The target was a MarR family DNA-binding transcriptional regulator from Actinomycetes.

Target sequence: MQEPGASWATVVTTVGEIEATLNKWLSQRHGLGLTDYRALSLLSEAPDHELRITELATQVGLNQSSTTRLVARLEAKGFVVRDTCPDDGRGIYAVLTEPGLALVRDLTETYNERLGALLASTIATDTARSHAFSAIINFSS

Starting minibinder sequence: HKLSLEERIKKFEKRAREVAKFLKKRGFTKFEIFPIMYQIGKAYIKGNKDISDEESELFLEAVRKVVDEIFQ

In silico complex, binder last:
């Protein structure tokens, strides 16, 4: 029987390894960080492909200064623009550009395939990790 | 103490929801969370010999339900 803390620790570590691998792959192939890709993906799913920067920060899990730097980086690459809503003079929006939308659409299938392969190689073929992922479901509160 | 199929599925859903929420809080998108949770569900089924092949579909459908709920 596994302790709940040990199983969760293994899950957290495994997720971190998957994130690091995806981050490296995105950097090498597209010059993007994983958080950059997640921000673009969130924008692509948002109404009118835009979010207030404060909303984006919340959804991507960053503080405001880090989100501002992320948006600036994406803007410099041509994937996002910052815009002020005339009806909301208080807010600045991150708006996905057509190149940004095209990039997300081009990446999504390959990203999902790579994520699936990492899950299979990391979780399904490693007995200890497979057990930890199963065990966090089995533990009763 | 043996749980009914319905009780086993509800217990599975409760725990799966906790895991899905953890992933969402870590910044994973819906497109990422579903494949991860699907693999967790498959690992759970494989590790649980009391789940028949017919019952496996119900547990995997519960994965879909949980992920949809988190993002609805």
């Amino acid at each position: 029987m596994q302790e709940p803390g040990a199983s969760w620790a293994t899950v957290v570590t495994t997720v971190g390894e998957i994130e690091a691998t995806l981050n490296k792959w995105l950097s090498q192939r597209h010059g993007l960080g994983l958080t950059d890709y997640r921000a673009l993906s969130l924008l692509s799913e948002a109404p009118d492909h835009e979010l207030r920067i404060t909303e984006l920060a919340t959804q991507v899990g960053l503080n405001q200064s880090s989100t501002t730097r992320l948006v600036a980086r994406l803007e410099a690459k041509g994937f996002v623009v910052r815009d002020t809503c005339p009806d909301d003079g208080r807010g600045i929006y991150a708006v996905l550009t057509e190149p940004g939308l095209a990039l997300v659409r081009d990446l999504t299938e390959t990203y999902n395939e790579r994520l699936g392969a990492l899950l299979a190689s990391t979780i399904a073929t490693d007995t200890a990790r497979s057990h930890a992922f199963s065990a966090i479901i089995n533990f009763s509160s | 103490h043996k749980l009914s199929l319905e009780e086993r599925i509800k217990k599975f859903e409760k725990r799966a929801r906790e895991v899905a929420k953890f992933l969402k809080k870590r910044g994973f998108t819906k497109f990422e969370i579903f494949p991860i949770m699907y693999q967790i569900g498959k690992a759970y089924i494989k590790g649980n010999k009391d789940i028949s092949d017919e019952e496996s579909e119900l547990f995997l459908e519960a994965v879909r339900k949980v992920v949809d709920e988190i993002f609805q």

All structures here were computer models, and every effect on binding was predicted from them rather than measured.

The mutant with p.Leu23Ala and p.Phe31Tyr ranked far worse than the starting design, which remained the baseline. Binder Phe31, in helix 2, had rested against target Glu45, while Leu23 in helix 1 had no steady partner on the target. The mutant could not be placed with confidence, so its contacts were unknown. Shortening a leucine can weaken a binder's own core, which may have mattered here.

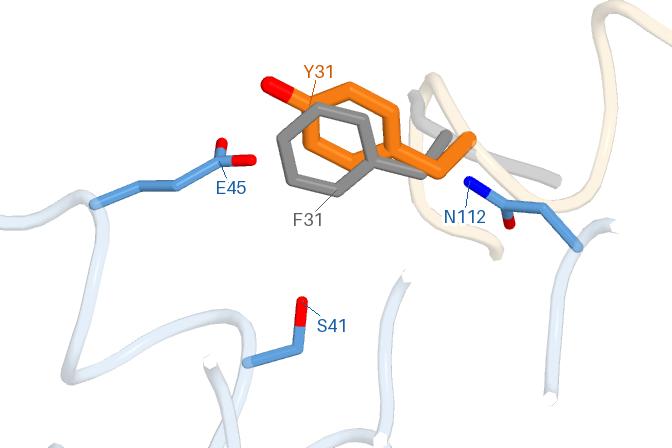
The p.Phe31Tyr mutation overlaid on the baseline pose near target Ser41, Glu45 and Asn112, with the old side chain gray, the new one orange and target residues blue. In every panel, a dashed line is a polar contact in that particular model; the description keeps to bonds found in a majority of the models.

With p.Phe12Tyr and p.Ala16Pro, predicted affinity decreased. Both helix 1 positions had only grazed target Ile137, and no reliable complex emerged for the mutant. Proline lacks the backbone hydrogen that a helix uses for hydrogen bonding, so a distorted helix 1 was a plausible cause.

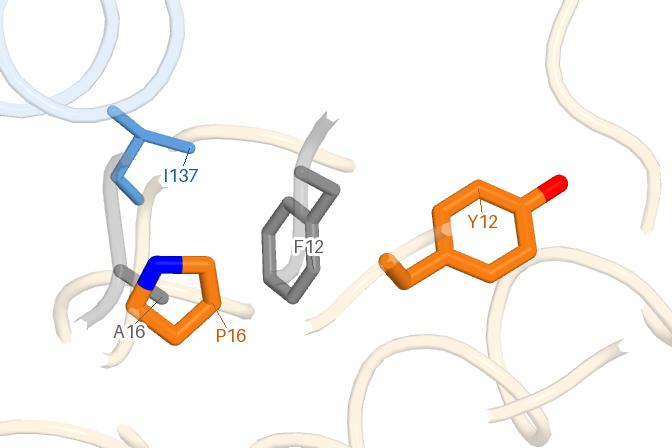
The p.Phe12Tyr and p.Ala16Pro mutations beside target Ile137.

Combining p.Arg15Ile, p.Gly27Asn and p.Ile40Val gave a mutant that scored below the baseline. Binder Arg15 had lain against target Ile137, Ile40 against target Phe133 and Ile137, and Gly27, in the loop between helices 1 and 2, had brushed target Arg38. The mutant's placement was uncertain, and the old contacts did not single out a cause.

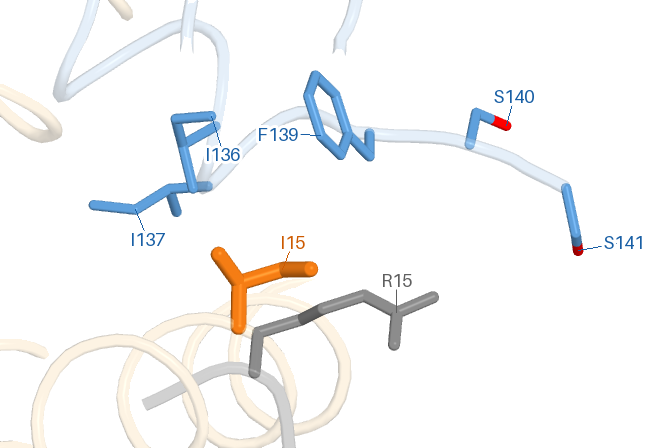
The p.Arg15Ile mutation near target Ile136, Ile137 and Phe139.

The pair p.Arg15Gln and p.Phe28Leu ranked far better and became the baseline. Binder Gln15 kept the contact with target Ile137, showing that it needed no positive charge. In the loop, Phe28 had touched target Val15 and Glu19, whereas Leu28 lay against target Arg38. Arginine has a hydrocarbon stem that leucine can pack on, and the smaller residue may have let the loop settle better, although neither mutation was tested alone.

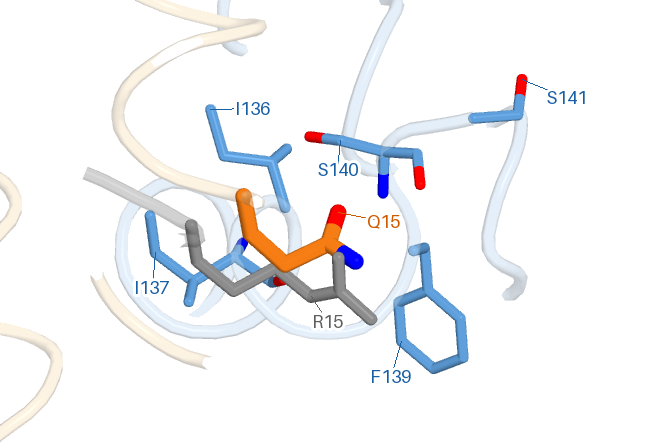
The p.Arg15Gln mutation near target Ile136, Ile137 and Phe139.

Together, p.Ala16Gln, p.Leu23Gln and p.Arg26Tyr were computed to be highly unfavorable. In the baseline, binder Arg26 formed a salt bridge with target Glu19, while Ala16 and Leu23 lightly touched target Ile137 and Val15, respectively. No trustworthy pose was found for the mutant. Tyrosine could not supply the charge for that bridge, and a polar glutamine at position 23 may also have disturbed the packing of helix 1.

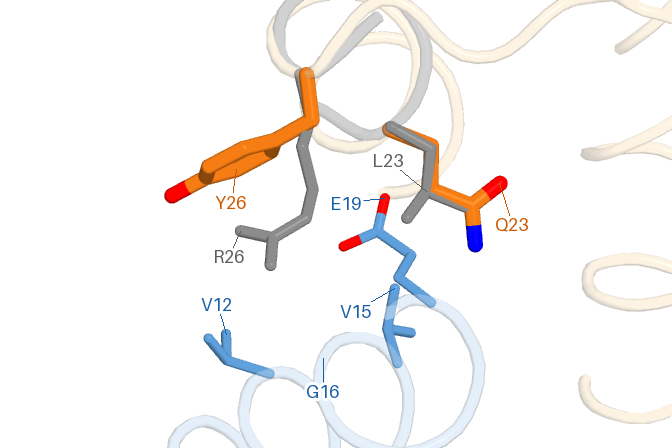
The p.Arg26Tyr and p.Leu23Gln mutations overlaid on the baseline pose near target Val12, Val15 and Glu19.

A mutant carrying p.Leu28Arg and p.Pro35Gly was expected to be a much weaker binder. Its Leu28 had packed against target Arg38, and Pro35 in helix 2 against target Leu115 and Leu119. With no dependable model of the complex, the reasons could only be inferred: arginine put a positive charge beside another, and glycine left no side chain to cover the leucines.

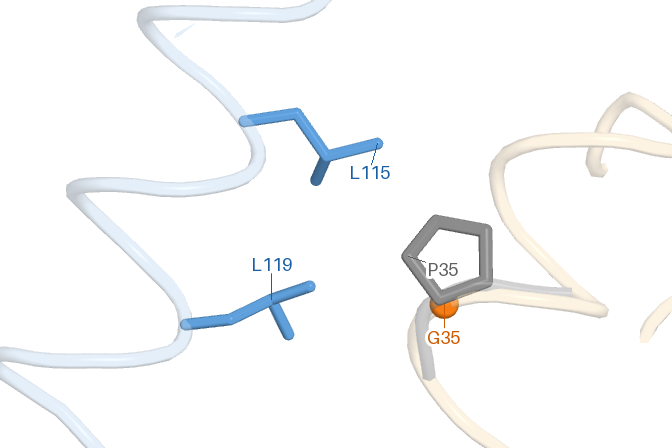
The p.Pro35Gly mutation overlaid on the baseline pose beside target Leu115 and Leu119.

Introducing p.Gln15Lys and p.Gly47Asp increased predicted affinity, and both were carried forward. Binder Lys15 packed on target Ile137 as glutamine had. Gly47 in helix 2 had hardly reached target Ser134, but Asp47 lay against it and hydrogen-bonded to both it and target His131. A short carboxylate side chain suits such hydrogen-bond donors, making the aspartate the likelier contributor, though the pair was not separated.

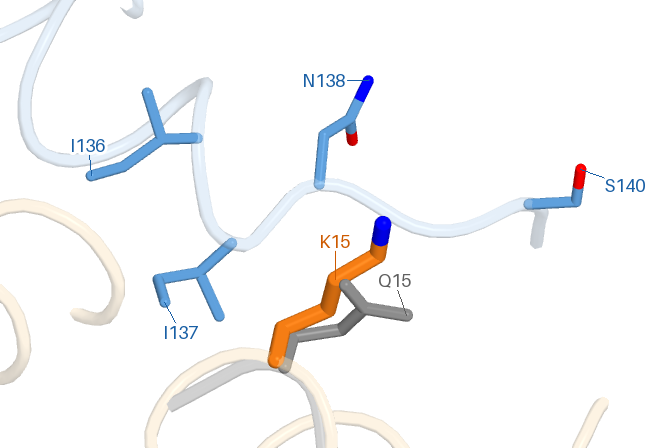
The p.Gln15Lys mutation near target Ile136, Ile137 and Asn138.

The mutations p.Thr29Glu and p.Glu32Val scored far below this baseline. Binder Thr29 in the loop had contacted target Arg38 and Leu42. Glu32 in helix 2 had formed a salt bridge with target Arg38 and a hydrogen bond to target Tyr111, while packing against both and against target Leu115. Valine could make neither polar interaction, and the new glutamate at position 29 apparently did not compensate. The mutant had no convincing pose.

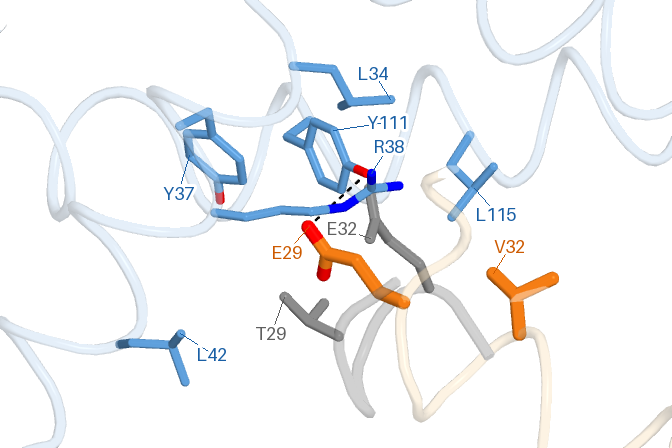
The p.Glu32Val and p.Thr29Glu mutations near target Arg38, Leu42, Tyr111 and Leu115.

Predicted affinity fell sharply with p.Leu23Val and p.Glu32Lys, and the binder's position was again unresolved. Lysine reversed the charge facing target Arg38, probably turning attraction into repulsion. Binder Leu23 had by now been packing on target Val15, and the shorter valine may have lost that reach or supported the fold less well.

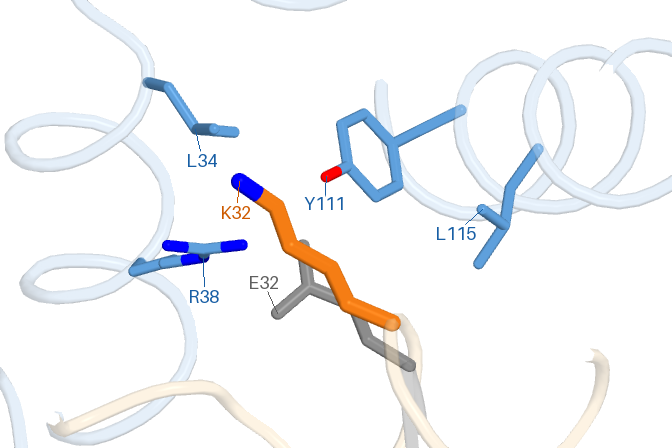
The p.Glu32Lys mutation overlaid on the baseline pose near target Arg38, Tyr111 and Leu115.

The triple mutant p.Lys15Pro, p.Ile40Tyr and p.Ala43Arg ranked far worse. Binder Lys15 and Ile40 had both touched target Ile137, Ile40 and Ala43 shared target Phe133, and Ala43 also met target Ser134. The modelling gave no secure arrangement for the mutant. Proline could have kinked helix 1, while tyrosine and arginine may have been too bulky for this closely fitted part of helix 2.

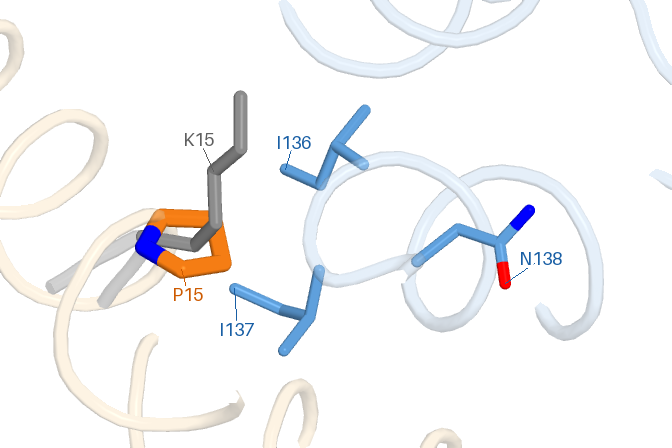
The p.Lys15Pro mutation overlaid on the baseline pose near target Ile136, Ile137 and Asn138.

The set p.Arg8Ile, p.Phe31Leu and p.Glu32Gly was computed to be very unfavorable. Binder Arg8 in helix 1 had made no lasting target contact, and Phe31 had rested on target Glu45. Glycine removed the whole side chain that had engaged target Arg38 and Tyr111, and it also tends to loosen helices. That seemed the likeliest cause, but there was no reliable pose to check.

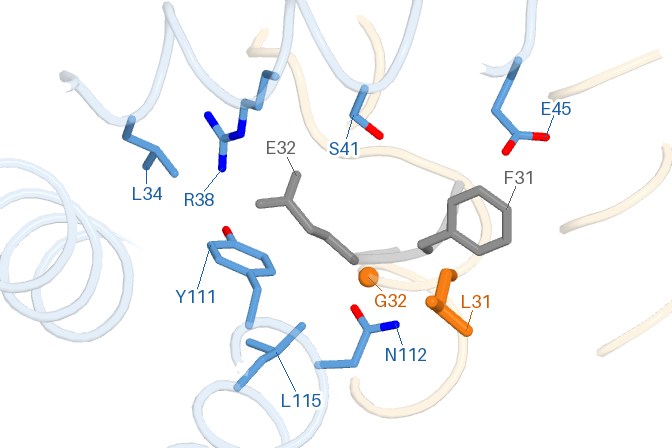
The p.Glu32Gly and p.Phe31Leu mutations overlaid on the baseline pose near target Arg38, Glu45 and Tyr111.

With p.Arg8Lys, p.Pro35Gln and p.Ile40Ala, predicted affinity was essentially unchanged, and the baseline was kept. Binder Gln35 packed on target Leu115 where proline had met Leu119, and Ala40 retained target Phe133 but lost Ile137. Binder Lys8, Phe12 and Lys15 all reached target Phe139, and Phe31 switched from target Glu45 to Asn112. Binder Leu23 and Thr29 lost target Val15 and Leu42, respectively. Gains and losses may have cancelled, and isoleucine was evidently not essential at position 40 in this combination.

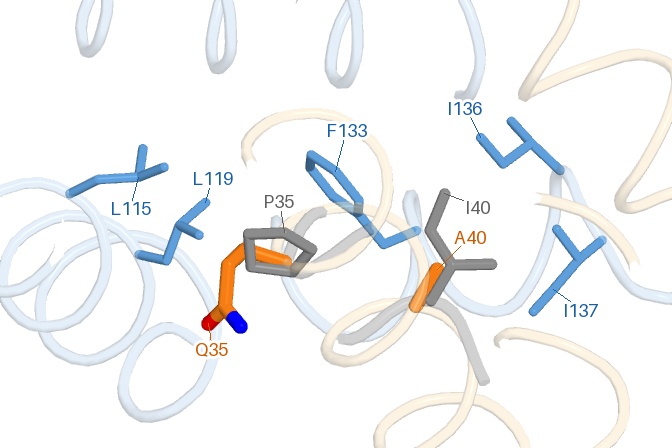
The p.Ile40Ala and p.Pro35Gln mutations near target Leu115, Leu119, Phe133 and Ile137.

A mutant with p.Glu32Pro, p.Ile36Leu and p.Asp47Lys was expected to be a far weaker binder. It gave up both acidic anchors of helix 2: Glu32, which had held target Arg38 and Tyr111, and Asp47, which had held target His131 and Ser134. Swapping Ile36, a partner of target Leu119, for leucine was chemically milder. Without a credible pose, the effects could not be told apart.

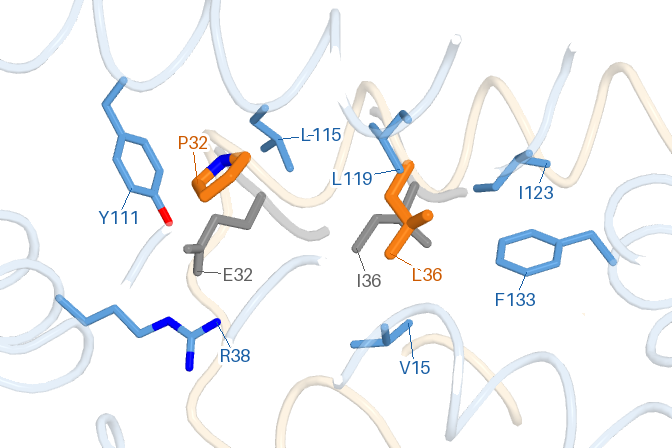
The p.Glu32Pro and p.Ile36Leu mutations overlaid on the baseline pose near target Arg38, Tyr111 and Leu119.

The combination of p.Val19Ser and p.Ala43Lys scored far below the baseline and could not be positioned reliably. Binder Val19 in helix 1 had nestled against target Trp8 and Ile136, a nonpolar surface poorly suited to serine's hydroxyl. Lysine at position 43, like arginine before it, may have crowded target Phe133 and Ser134.

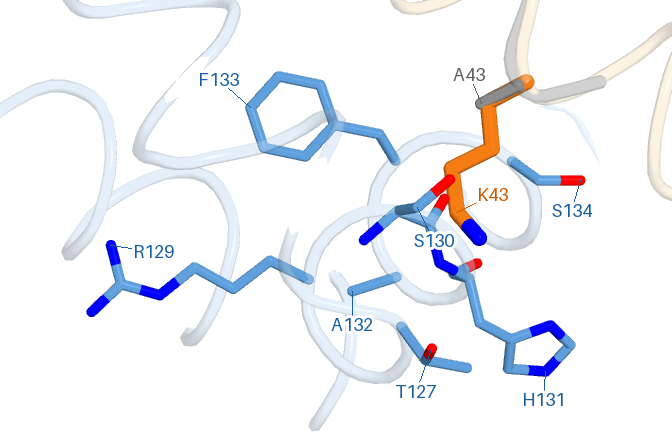
The p.Ala43Lys mutation overlaid on the baseline pose near target Ser130, Phe133 and Ser134.

For p.Lys11Tyr, p.Phe31Leu and p.Glu32Ile, predicted affinity decreased steeply. Binder Lys11 in helix 1 had no consistent target partner, and Phe31 had contacted target Glu45. The mutant's binding mode was undetermined, but isoleucine could not replace glutamate's bonds to target Arg38 and Tyr111. Small, nonpolar and basic replacements for Glu32 had all fared badly, which suggested that the carboxylate mattered.

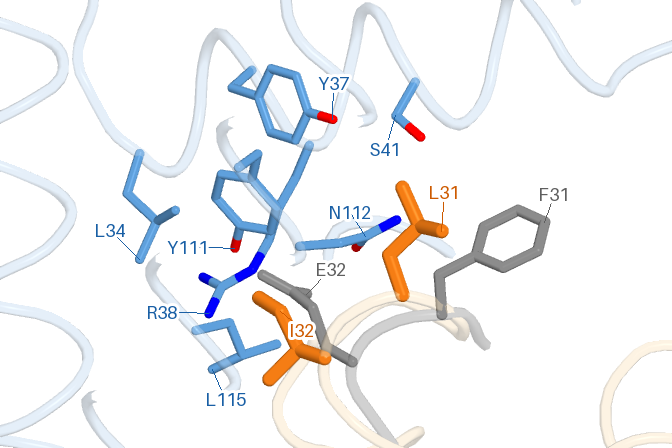
The p.Glu32Ile and p.Phe31Leu mutations near target Arg38, Tyr111, Asn112 and Leu115.

The mutant with p.Arg8Lys, p.Thr29Leu and p.Pro35Gln ranked better and became the baseline. Binder Leu29 kept threonine's contacts with target Arg38 and Leu42 and added Ser41, Gln35 moved from target Leu119 to Leu115, and Lys8 had no steady contact. Elsewhere, binder Lys15 gained target Phe139, Phe31 traded target Glu45 for Asn112, and Ile36 took over target Val15 from Leu23. Binder Glu32 packed less against target Arg38 but kept the salt bridge.

Lys8 and Gln35 had earlier brought no net change alongside Ala40. The improvement could therefore have come from the larger nonpolar surface of Leu29, from keeping Ile40, or from both.

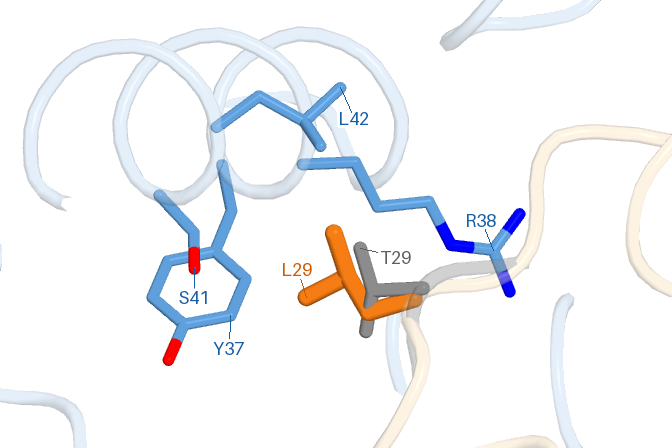
The p.Thr29Leu mutation near target Arg38, Ser41 and Leu42.

Pairing p.Ala43Gly with p.Tyr44Leu was computed to be unfavorable. Binder Gly43 lost alanine's contacts with target Phe133 and Ser134, although Leu44 kept tyrosine's partner, target Ile137, and added Ser134. Binder Lys15, Val19 and Ile36 lost target Phe139, Ile136 and Val15, respectively, despite new contacts from binder Leu23, Gln39 and Ile51. Alanine's methyl group may have filled a small space that glycine left empty, while also steadying the helix.

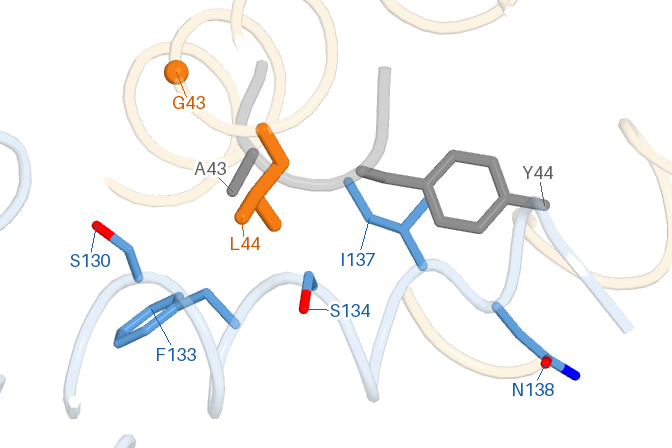
The p.Tyr44Leu and p.Ala43Gly mutations near target Phe133, Ser134 and Ile137.

The mutations p.Ala16Leu, p.Arg26Leu and p.Leu29Glu ranked far worse than the baseline. Binder Leu16 packed more fully on target Ile137 than alanine had, but Leu26 lost the salt bridge to target Glu19. Binder Glu29 stayed against target Arg38 and hydrogen-bonded to Ser41, yet formed no salt bridge and lost Leu42. Although binder Gln39 gained target Leu119 and Ala120, binder Val19, Phe22 and Leu28 lost target Ile136, Val12 and Arg38, respectively. The missing bridge and reduced nonpolar packing probably outweighed the additions.

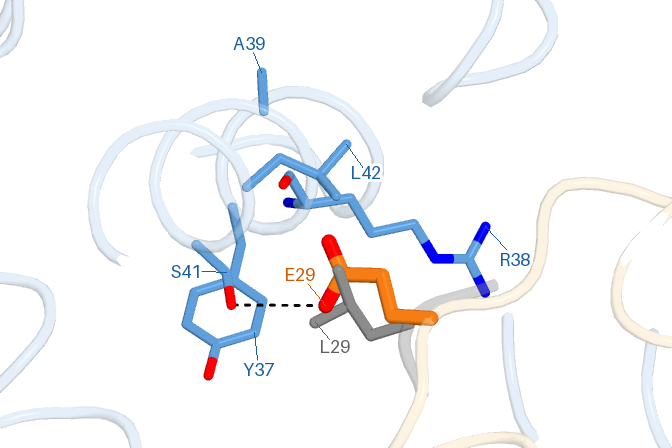
The p.Leu29Glu mutation near target Arg38, Ser41 and Leu42.

The best design overall differed from the start by p.Arg8Lys, p.Arg15Lys, p.Phe28Leu, p.Thr29Leu, p.Pro35Gln and p.Gly47Asp. It ranked far better than the starting design, and its interface was modelled with confidence.

Final sequence: HKLSLEEKIKKFEKKAREVAKFLKKRGLLKFEIFQIMYQIGKAYIKDNKDISDEESELFLEAVRKVVDEIFQ

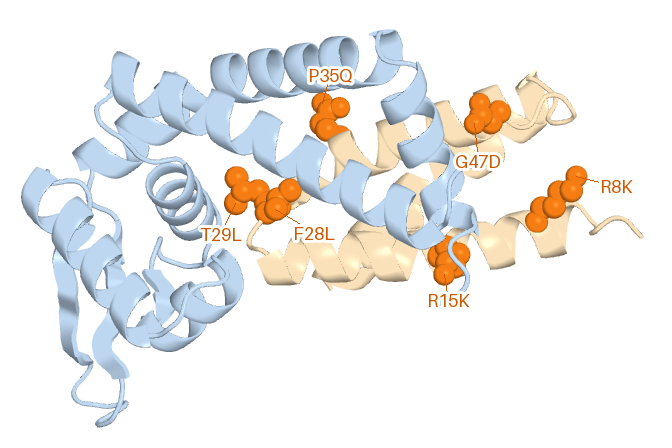
The final complex, with the target pale blue, the binder pale orange and side chains that differ from the start as orange spheres.

The predictions favored a largely nonpolar interface with well-placed polar anchors, although every mutant combined mutations, so individual preferences remained inferences. The best-supported anchor was an acidic side chain at binder position 32, facing target Arg38 and Tyr111. Arginine at binder position 26 complemented target Glu19, and aspartate at 47 suited target His131 and Ser134.

For packing, the models favored leucines at binder positions 28 and 29 along target Arg38, with the latter also covering target Ser41 and Leu42. Nonpolar binder residues Val19 and Phe22 covered target Trp8, and Ile36 met target Val15 and Leu119. Binder Phe12, Lys15, Ile40 and Tyr44 surrounded target Ile137, while position 43 appeared to need something alanine-sized against target Phe133 and Ser134. Glutamine was accommodated at binder positions 15 and 35.

The predictions disfavored mutants that removed a polar anchor, replaced Leu23 or Phe31, put charge at positions 28 or 29, made position 19 polar, added bulk at 40 or 43, or introduced proline or glycine into the binder's contacting helices.